Biochemist: The target is head decoration protein: MRKNEFECKPDNLIISGQTGFQTINISIESGAFKRGTLMAFVKIDADTNVVTVAQIDPAGEESAKLPYCILVNDIDATDAPKRGVGYASGTFNSRSVILPGAMKVSDVYQACRDIGLFLNYAVPNE

The starting minibinder is: SPELQQFLQNQRNFLKRRLRLMEIEVRKAKSPKKQAETVRQFTNFIAREMAQQRREFLERLAQ

A model of the two together, with the target as the first chain:
């Protein structure tokens, strides 16, 4: 087991060398989600100041359709709410971002970009 | 510097995101008291998170 703890994971979600990655504490009330899931805002807990998030829902109301963060680690809240971490900003491999149902990267690209979540291909033509 | 410009852009995007969310949540509030609570909650959250982002950026520069 590795002795140091880095936030970078051994997958292709994040694009290294960028200075814009920021993380925030979040909570998930139910369900199980993998690293790279695009999450939307649900509420702020007034006592803890921790944001509750859920996977973005294109059929949901206003904030439920808006990108908020990208999930940093797998979280299983199936039996109870769980705390976790989301990327609040950064540059990500669009192929590794997990979207619900038939939603495509093109459906969320601009909304993500507007808030600092840049969805690029792993080998973009710059 | 490109790093400073990126940091400033990230802060603007972070703020823009939270202000939009605050506006949505204020519109859902049923009373002026609840609206004031929502504004206080979001502005406190924003200030705390932006200060943390600034501290992290300054630490990287001092590296």
């Amino acid at each position: 087991m590795r002795k140091n703890e880095f936030e970078c994971k051994p997958d292709n979600l994040i694009i290294s060398g960028q200075t814009g990655f920021q993380t925030i504490n979040i909570s998930i009330e139910s369900g199980a989600f993998k690293r790279g899931t695009l999450m939307a805002f649900v509420k702020i807990d007034a006592d803890t100041n921790v944001v509750t998030v859920a996977q973005i829902d294109p059929a949901g109301e206003e904030s439920a359709k808006l990108p908020y963060c990208i999930l940093v680690n797998d979280i299983d809240a199936t039996d109870a709410p769980k705390r976790g971490v989301g990327y609040a900003s950064g540059t990500f491999n669009s192929r590794s971002v997990i979207l619900p149902g038939a939603m495509k990267v093109s459906d969320v690209y601009q909304a993500c970009r507007d808030i600092g979540l840049f969805l690029n291909y792993a080998v973009p033509n710059e | 510097s490109p790093e400073l410009q990126q940091f400033l852009q990230n802060q603007r995007n972070f703020l823009k995101r939270r202000l939009r969310l605050m506006e949505i949540e204020v519109r859902k509030a049923k009373s002026p008291k609840k609206q004031a609570e929502t504004v206080r909650q979001f502005t406190n959250f924003i200030a705390r998170e932006m200060a943390q982002q600034r501290r992290e950026f300054l630490e990287r520069l001092a590296q």

Structural biologist: All structures and outcomes here are computed predictions, with no measurements behind them.

Biochemist: What does the binder mutation Q53R do to complex formation?

Structural biologist: Complex formation is predicted to be disfavoured. Gln53, in the binder's second helix, rests against the target's Gln22 and hydrogen-bonds to it. The arginine mutant cannot be placed reliably, so its contacts offer no explanation.

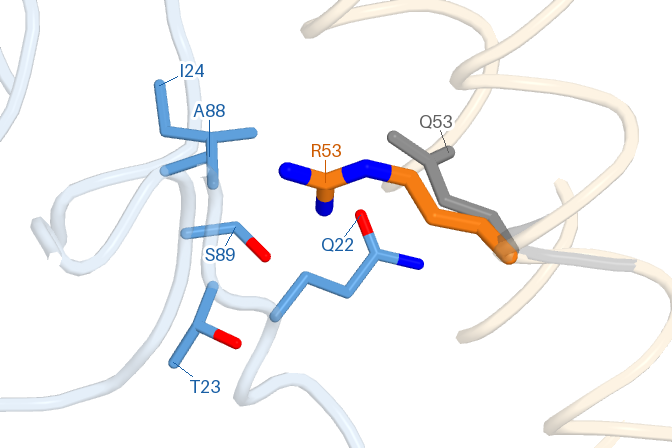
Q53R overlaid on the earlier pose, with the old side chain gray, the new one orange, and target residues including Gln22 and Ala88 blue. Only one of the repeated predictions is pictured each time, with dashes for its possible hydrogen bonds; the text goes by what most predictions agree on, which may be fewer bonds.

Biochemist: Does the Q41Y mutant bind less well than the starting design?

Structural biologist: Yes, it is predicted to bind less well. Gln41, in the binder's second helix, touches the target's Ile44 and hydrogen-bonds to its backbone. A bulky aromatic ring may fit poorly there, although the mutant's pose is too uncertain to tell.

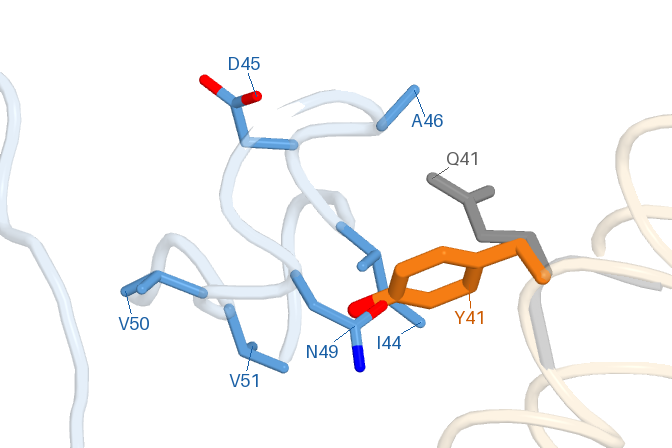
Q41Y overlaid on the earlier pose, near target Ile44, Asp45 and Ala46.

Biochemist: Does Q53S make the binder less effective?

Structural biologist: No, it is modelled as about equally effective. Serine gives up glutamine's packing against target Gln22 but still hydrogen-bonds to it, suggesting that the packing adds little.

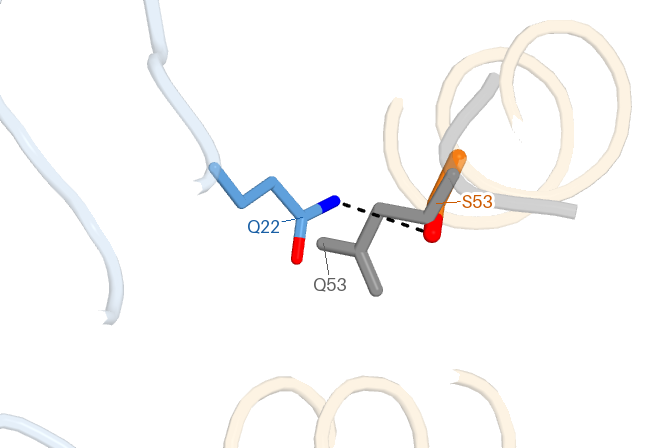
Q53S beside target Gln22.

Biochemist: How does N10S affect complex formation?

Structural biologist: It is predicted to make little difference. Asn10, in the binder's first helix, hydrogen-bonds to the backbone of Gly20 in a target loop. The serine mutant has no dependable pose, so I cannot say whether anything replaces that bond.

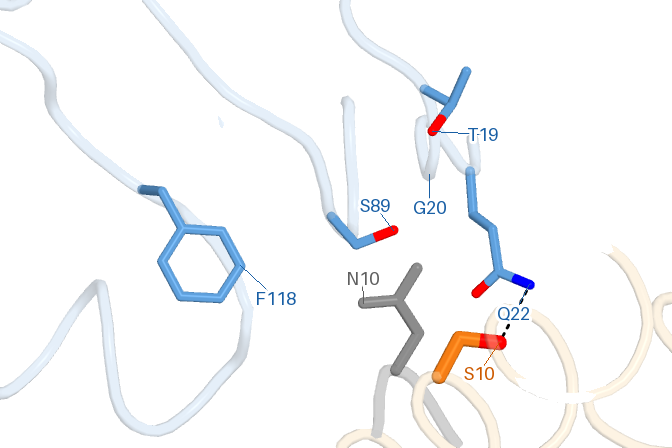
N10S near target Thr19, Gly20 and Gln22.

Biochemist: Does the E3D mutant bind less well?

Structural biologist: No, about as well, by prediction. Glu3, near the start of the binder's first helix, makes no lasting contact with the target. The mutant's placement is uncertain, but shortening an unengaged side chain while keeping its charge plausibly costs little.

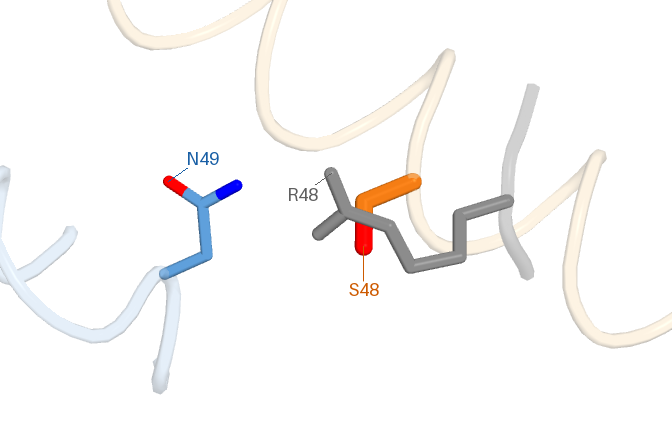
E3D overlaid on the earlier pose, near target Thr19.

Biochemist: Does R48S make the binder less effective?

Structural biologist: No, predicted binding is similar. Arg48, in the binder's second helix, lies against target Asn49, which the shorter serine hardly reaches. That contact appears dispensable.

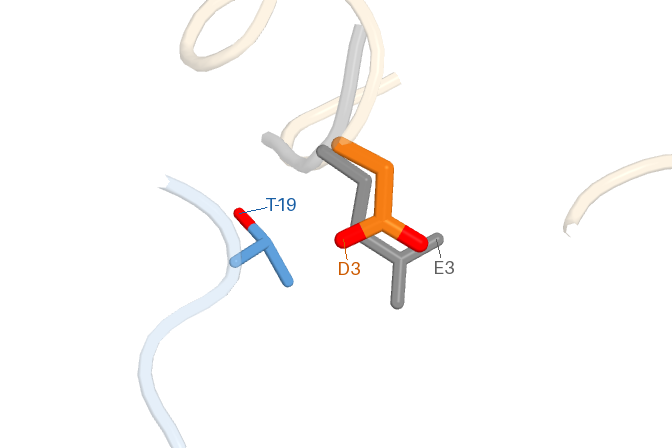
R48S beside target Asn49.

Biochemist: What is the outlook for complex formation with N13Q?

Structural biologist: It is predicted to be essentially unaffected. Asn13, in the binder's first helix, leans on target Ile115, whereas glutamine finds no steady partner. Binder Glu25 gains a hydrogen bond to target Ser63, which may compensate.

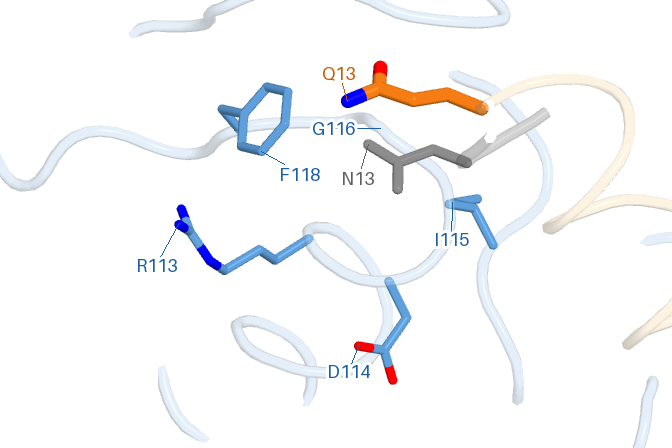
N13Q near target Asp114, Ile115 and Gly116.

Biochemist: Does the Q41I mutant bind less well?

Structural biologist: No, it is expected to bind about as well. Isoleucine loses the hydrogen bond to the backbone of target Ile44 but nestles against both Ile44 and Ala46, while binder Phe42 loses touch with Ile44. The gains and losses seem to balance, and the starting design remains the best design so far.

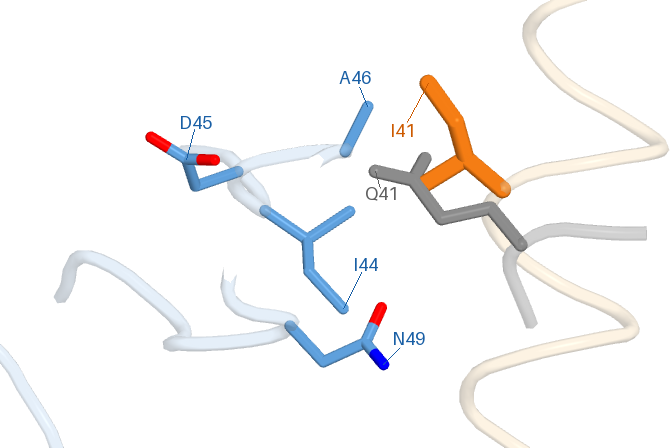
Q41I beside target Ile44 and Ala46.

Biochemist: Does R18F render the binder less effective?

Structural biologist: No, it is predicted to be more effective. Arg18, in the binder's first helix, lies against target Tyr68 and hydrogen-bonds to it. Phenylalanine gives up the bond but contacts both Tyr68 and Val51 on the target's strands. This largely nonpolar patch may suit a neutral ring, which is cheaper to bury than a charge. R18F is carried forward.

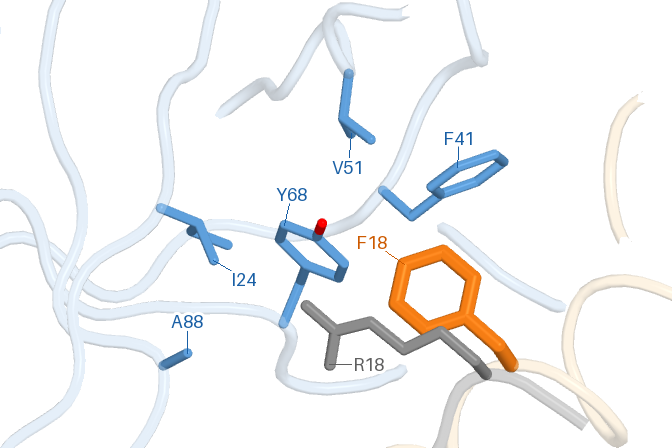
R18F among target Phe41, Val51 and Tyr68.

Biochemist: With R18F in place, what does E49P do to complex formation?

Structural biologist: It is predicted to disfavour it strongly. Binder Glu49 only grazes target Ile24, and the mutant has no reliable pose. The likely problem is the binder's second helix: proline lacks the backbone amide hydrogen that helical bonding needs, and could distort the helix that holds several interface residues.

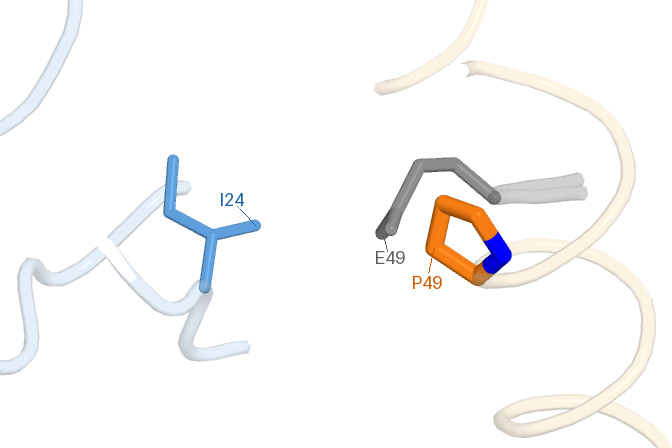
E49P near target Ile24.

Biochemist: Does the R17E mutant bind less well than the best design so far?

Structural biologist: Yes, far less well in the prediction. Arg17, in the binder's first helix, sits against target Tyr68 and Ile115 and hydrogen-bonds to the backbones of Ala88 and Ile115. The mutant cannot be placed with confidence, but glutamate is shorter, oppositely charged and unable to donate hydrogen bonds to backbone carbonyls, which probably explains the loss.

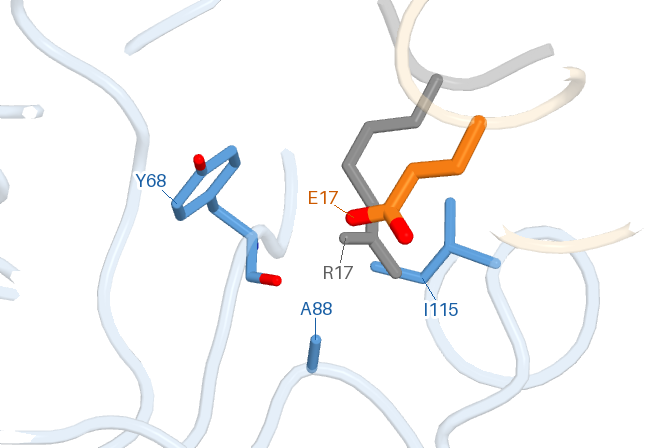
R17E among target Tyr68, Ala88 and Ile115.

Biochemist: Does N13T make the binder less effective?

Structural biologist: No, it is computed to be about equally effective. Threonine keeps asparagine's contact with target Ile115. Binder Arg17 trades its hydrogen bond to the target backbone at Ile115 for one at Tyr68, binder Glu25 gains a bond to target Ser63, and binder Gln6 leaves target Gly20. These changes apparently cancel.

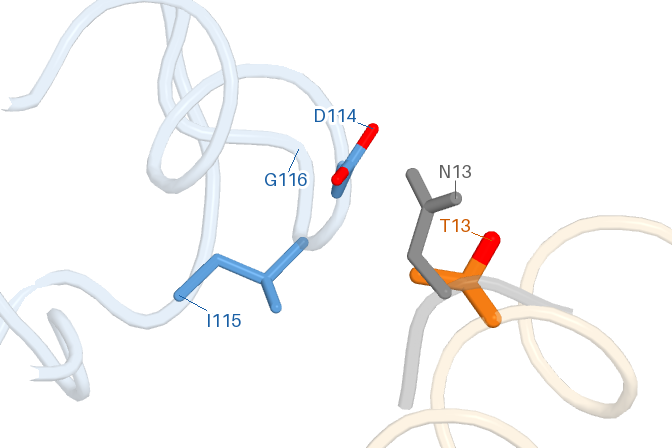
N13T beside target Asp114, Ile115 and Gly116.

Biochemist: How does Q53R affect complex formation now that the binder carries Phe18?

Structural biologist: Complex formation is predicted to be strongly favoured. In this background binder Gln53 only brushes target Gln22, whereas arginine hydrogen-bonds to the backbone of target Ile115, and the pose shifts. Binder Gln6 leaves Gly20 to bond with the target's Arg113 and rest on its Phe118. Binder Asn10 leaves target Gln22 and bonds to the Arg113 backbone, while binder Asn13 loses contact with Ile115.

The same mutation is unfavourable in the starting design, so its benefit depends on R18F, perhaps because the ring accommodates the shifted pose. Both mutations are carried forward.

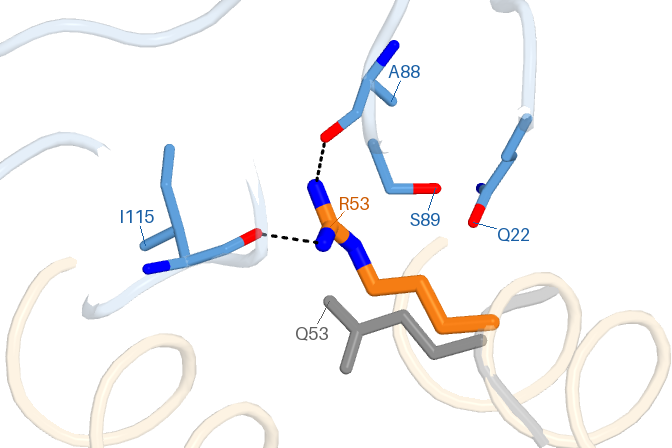
Q53R with the old binder overlaid on the new pose, near target Gln22 and Ile115.

Biochemist: Does adding N10R make this design bind less well?

Structural biologist: Yes, predicted binding is weaker. Binder Asn10 hydrogen-bonds to the backbones of target Arg113 and Asp114 and touches Ile115. Arginine merely skims that stretch. Binder Gln6 also loses its hold on target Arg113 and Phe118, and binder Phe14 loses Ile115. The long side chain probably cannot fit where the compact amide does.

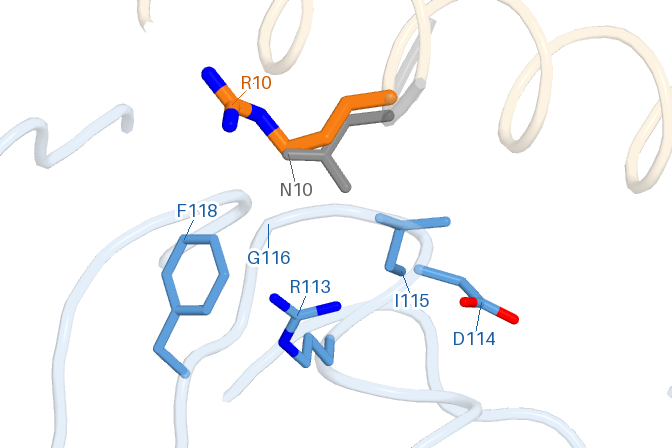
N10R near target Arg113, Asp114 and Ile115.

Biochemist: Does Q41I make the best design so far less effective?

Structural biologist: No, it is modelled as about equally effective. Binder Gln41 now contacts target Ile44 without a hydrogen bond. Isoleucine keeps that contact and adds target Ala46, to no evident advantage.

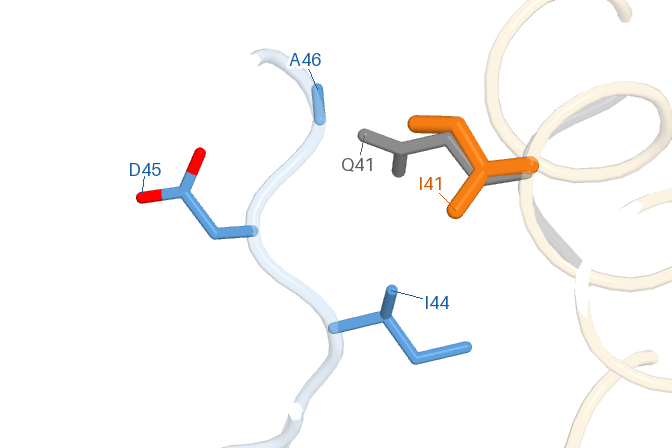
Q41I beside target Ile44, Asp45 and Ala46.

Biochemist: What does F18H do to complex formation?

Structural biologist: It is predicted to leave it about the same. Binder Phe18 lies against target Phe41 and Tyr68; histidine loses Phe41 but stays on Tyr68 and hydrogen-bonds to it. The pose shifts, with binder Gln6 and Asn10 losing their bonds to target Arg113, while binder Asn10, Phe14 and Arg17 gain contacts with target Gln22, Ile24 and Tyr68, respectively. A more polar ring seems acceptable here.

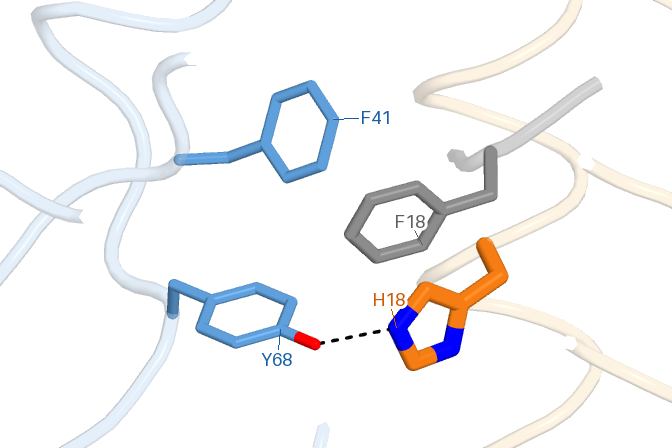
F18H beside target Phe41 and Tyr68.

Biochemist: Does the E56L mutant bind less well?

Structural biologist: No, it is expected to bind about as well. Glu56, in the binder's second helix, touches target Gln22, and leucine also reaches the target's Gly20 and Phe21. The contacts do not explain why this broader footprint brings no gain.

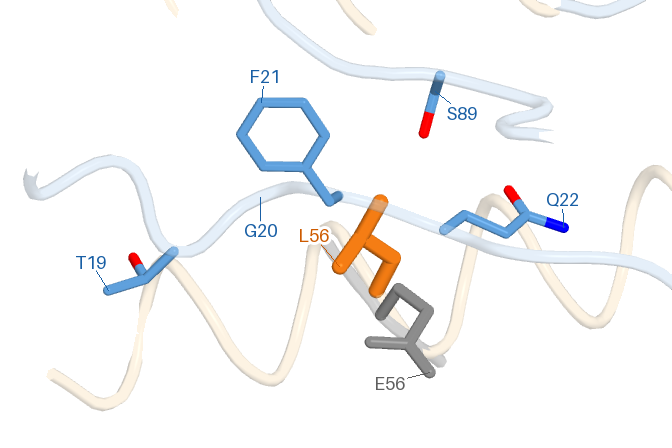
E56L near target Gly20, Phe21 and Gln22.

Biochemist: Does F45I render the binder less effective?

Structural biologist: Yes, it is predicted to be less effective. Phe45, in the binder's second helix, spans the target's Phe41, Ile44, Val51 and Tyr68, and isoleucine retains only Ile44. The pose shifts, and binder Gln6 and Asn10 lose their bonds to target Arg113. New contacts from binder Asn13, Phe14 and Arg17 apparently cannot make up for losing the ring's broad hydrophobic coverage.

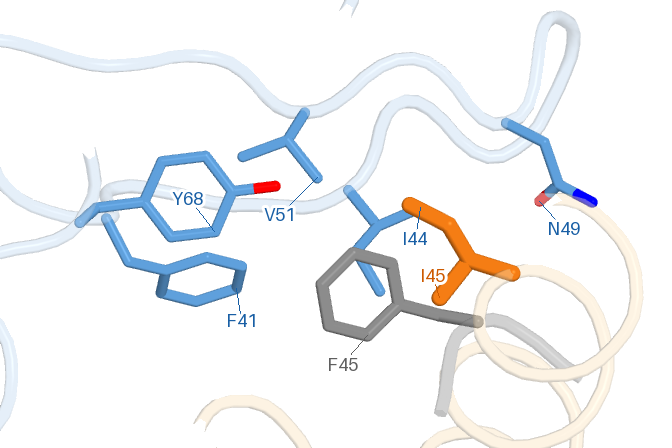
F45I among target Phe41, Ile44, Val51 and Tyr68.

Biochemist: Which design comes out best overall?

Structural biologist: The one carrying R18F and Q53R, which has a confidently modelled interface and is predicted to bind far better than the start: SPELQQFLQNQRNFLKRFLRLMEIEVRKAKSPKKQAETVRQFTNFIAREMAQRRREFLERLAQ

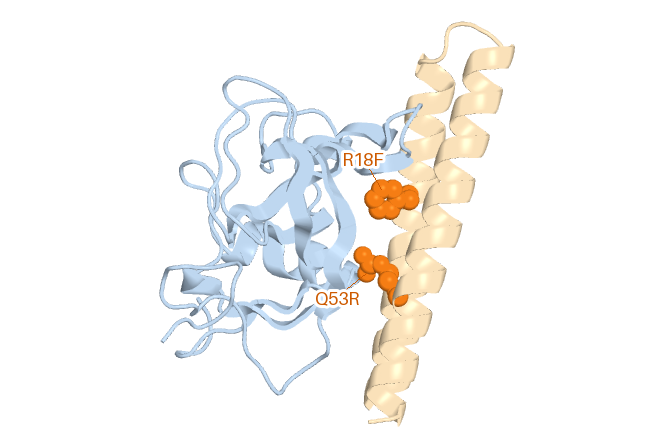
The whole final complex, with the target pale blue, the binder pale orange, and the R18F and Q53R side chains as orange spheres.

Biochemist: So what does this target want from a binder?

Structural biologist: The predictions favour aromatic rings over the target's patch of Phe41, Ile44, Val51 and Tyr68. Binder Phe45 spans it, Phe42 adjoins it, and position 18 takes phenylalanine or, with Arg53 present, histidine.

They also favour hydrogen-bond donors facing the target backbone from Ala111 to Ile115: a compact Asn10 on the binder, Arg17 and, once position 18 has a ring, Arg53. Binder Arg20 and Lys28 form salt bridges with target Glu62 and Glu61, though no mutant tests their worth.

Binder positions 3, 13, 48 and 56 tolerate the mutations tried, and 41 accepts isoleucine. The predictions argue against proline at 49 within the helix, charge reversal at 17, arginine at 10, tyrosine at 41, and trading the ring at 45 for isoleucine.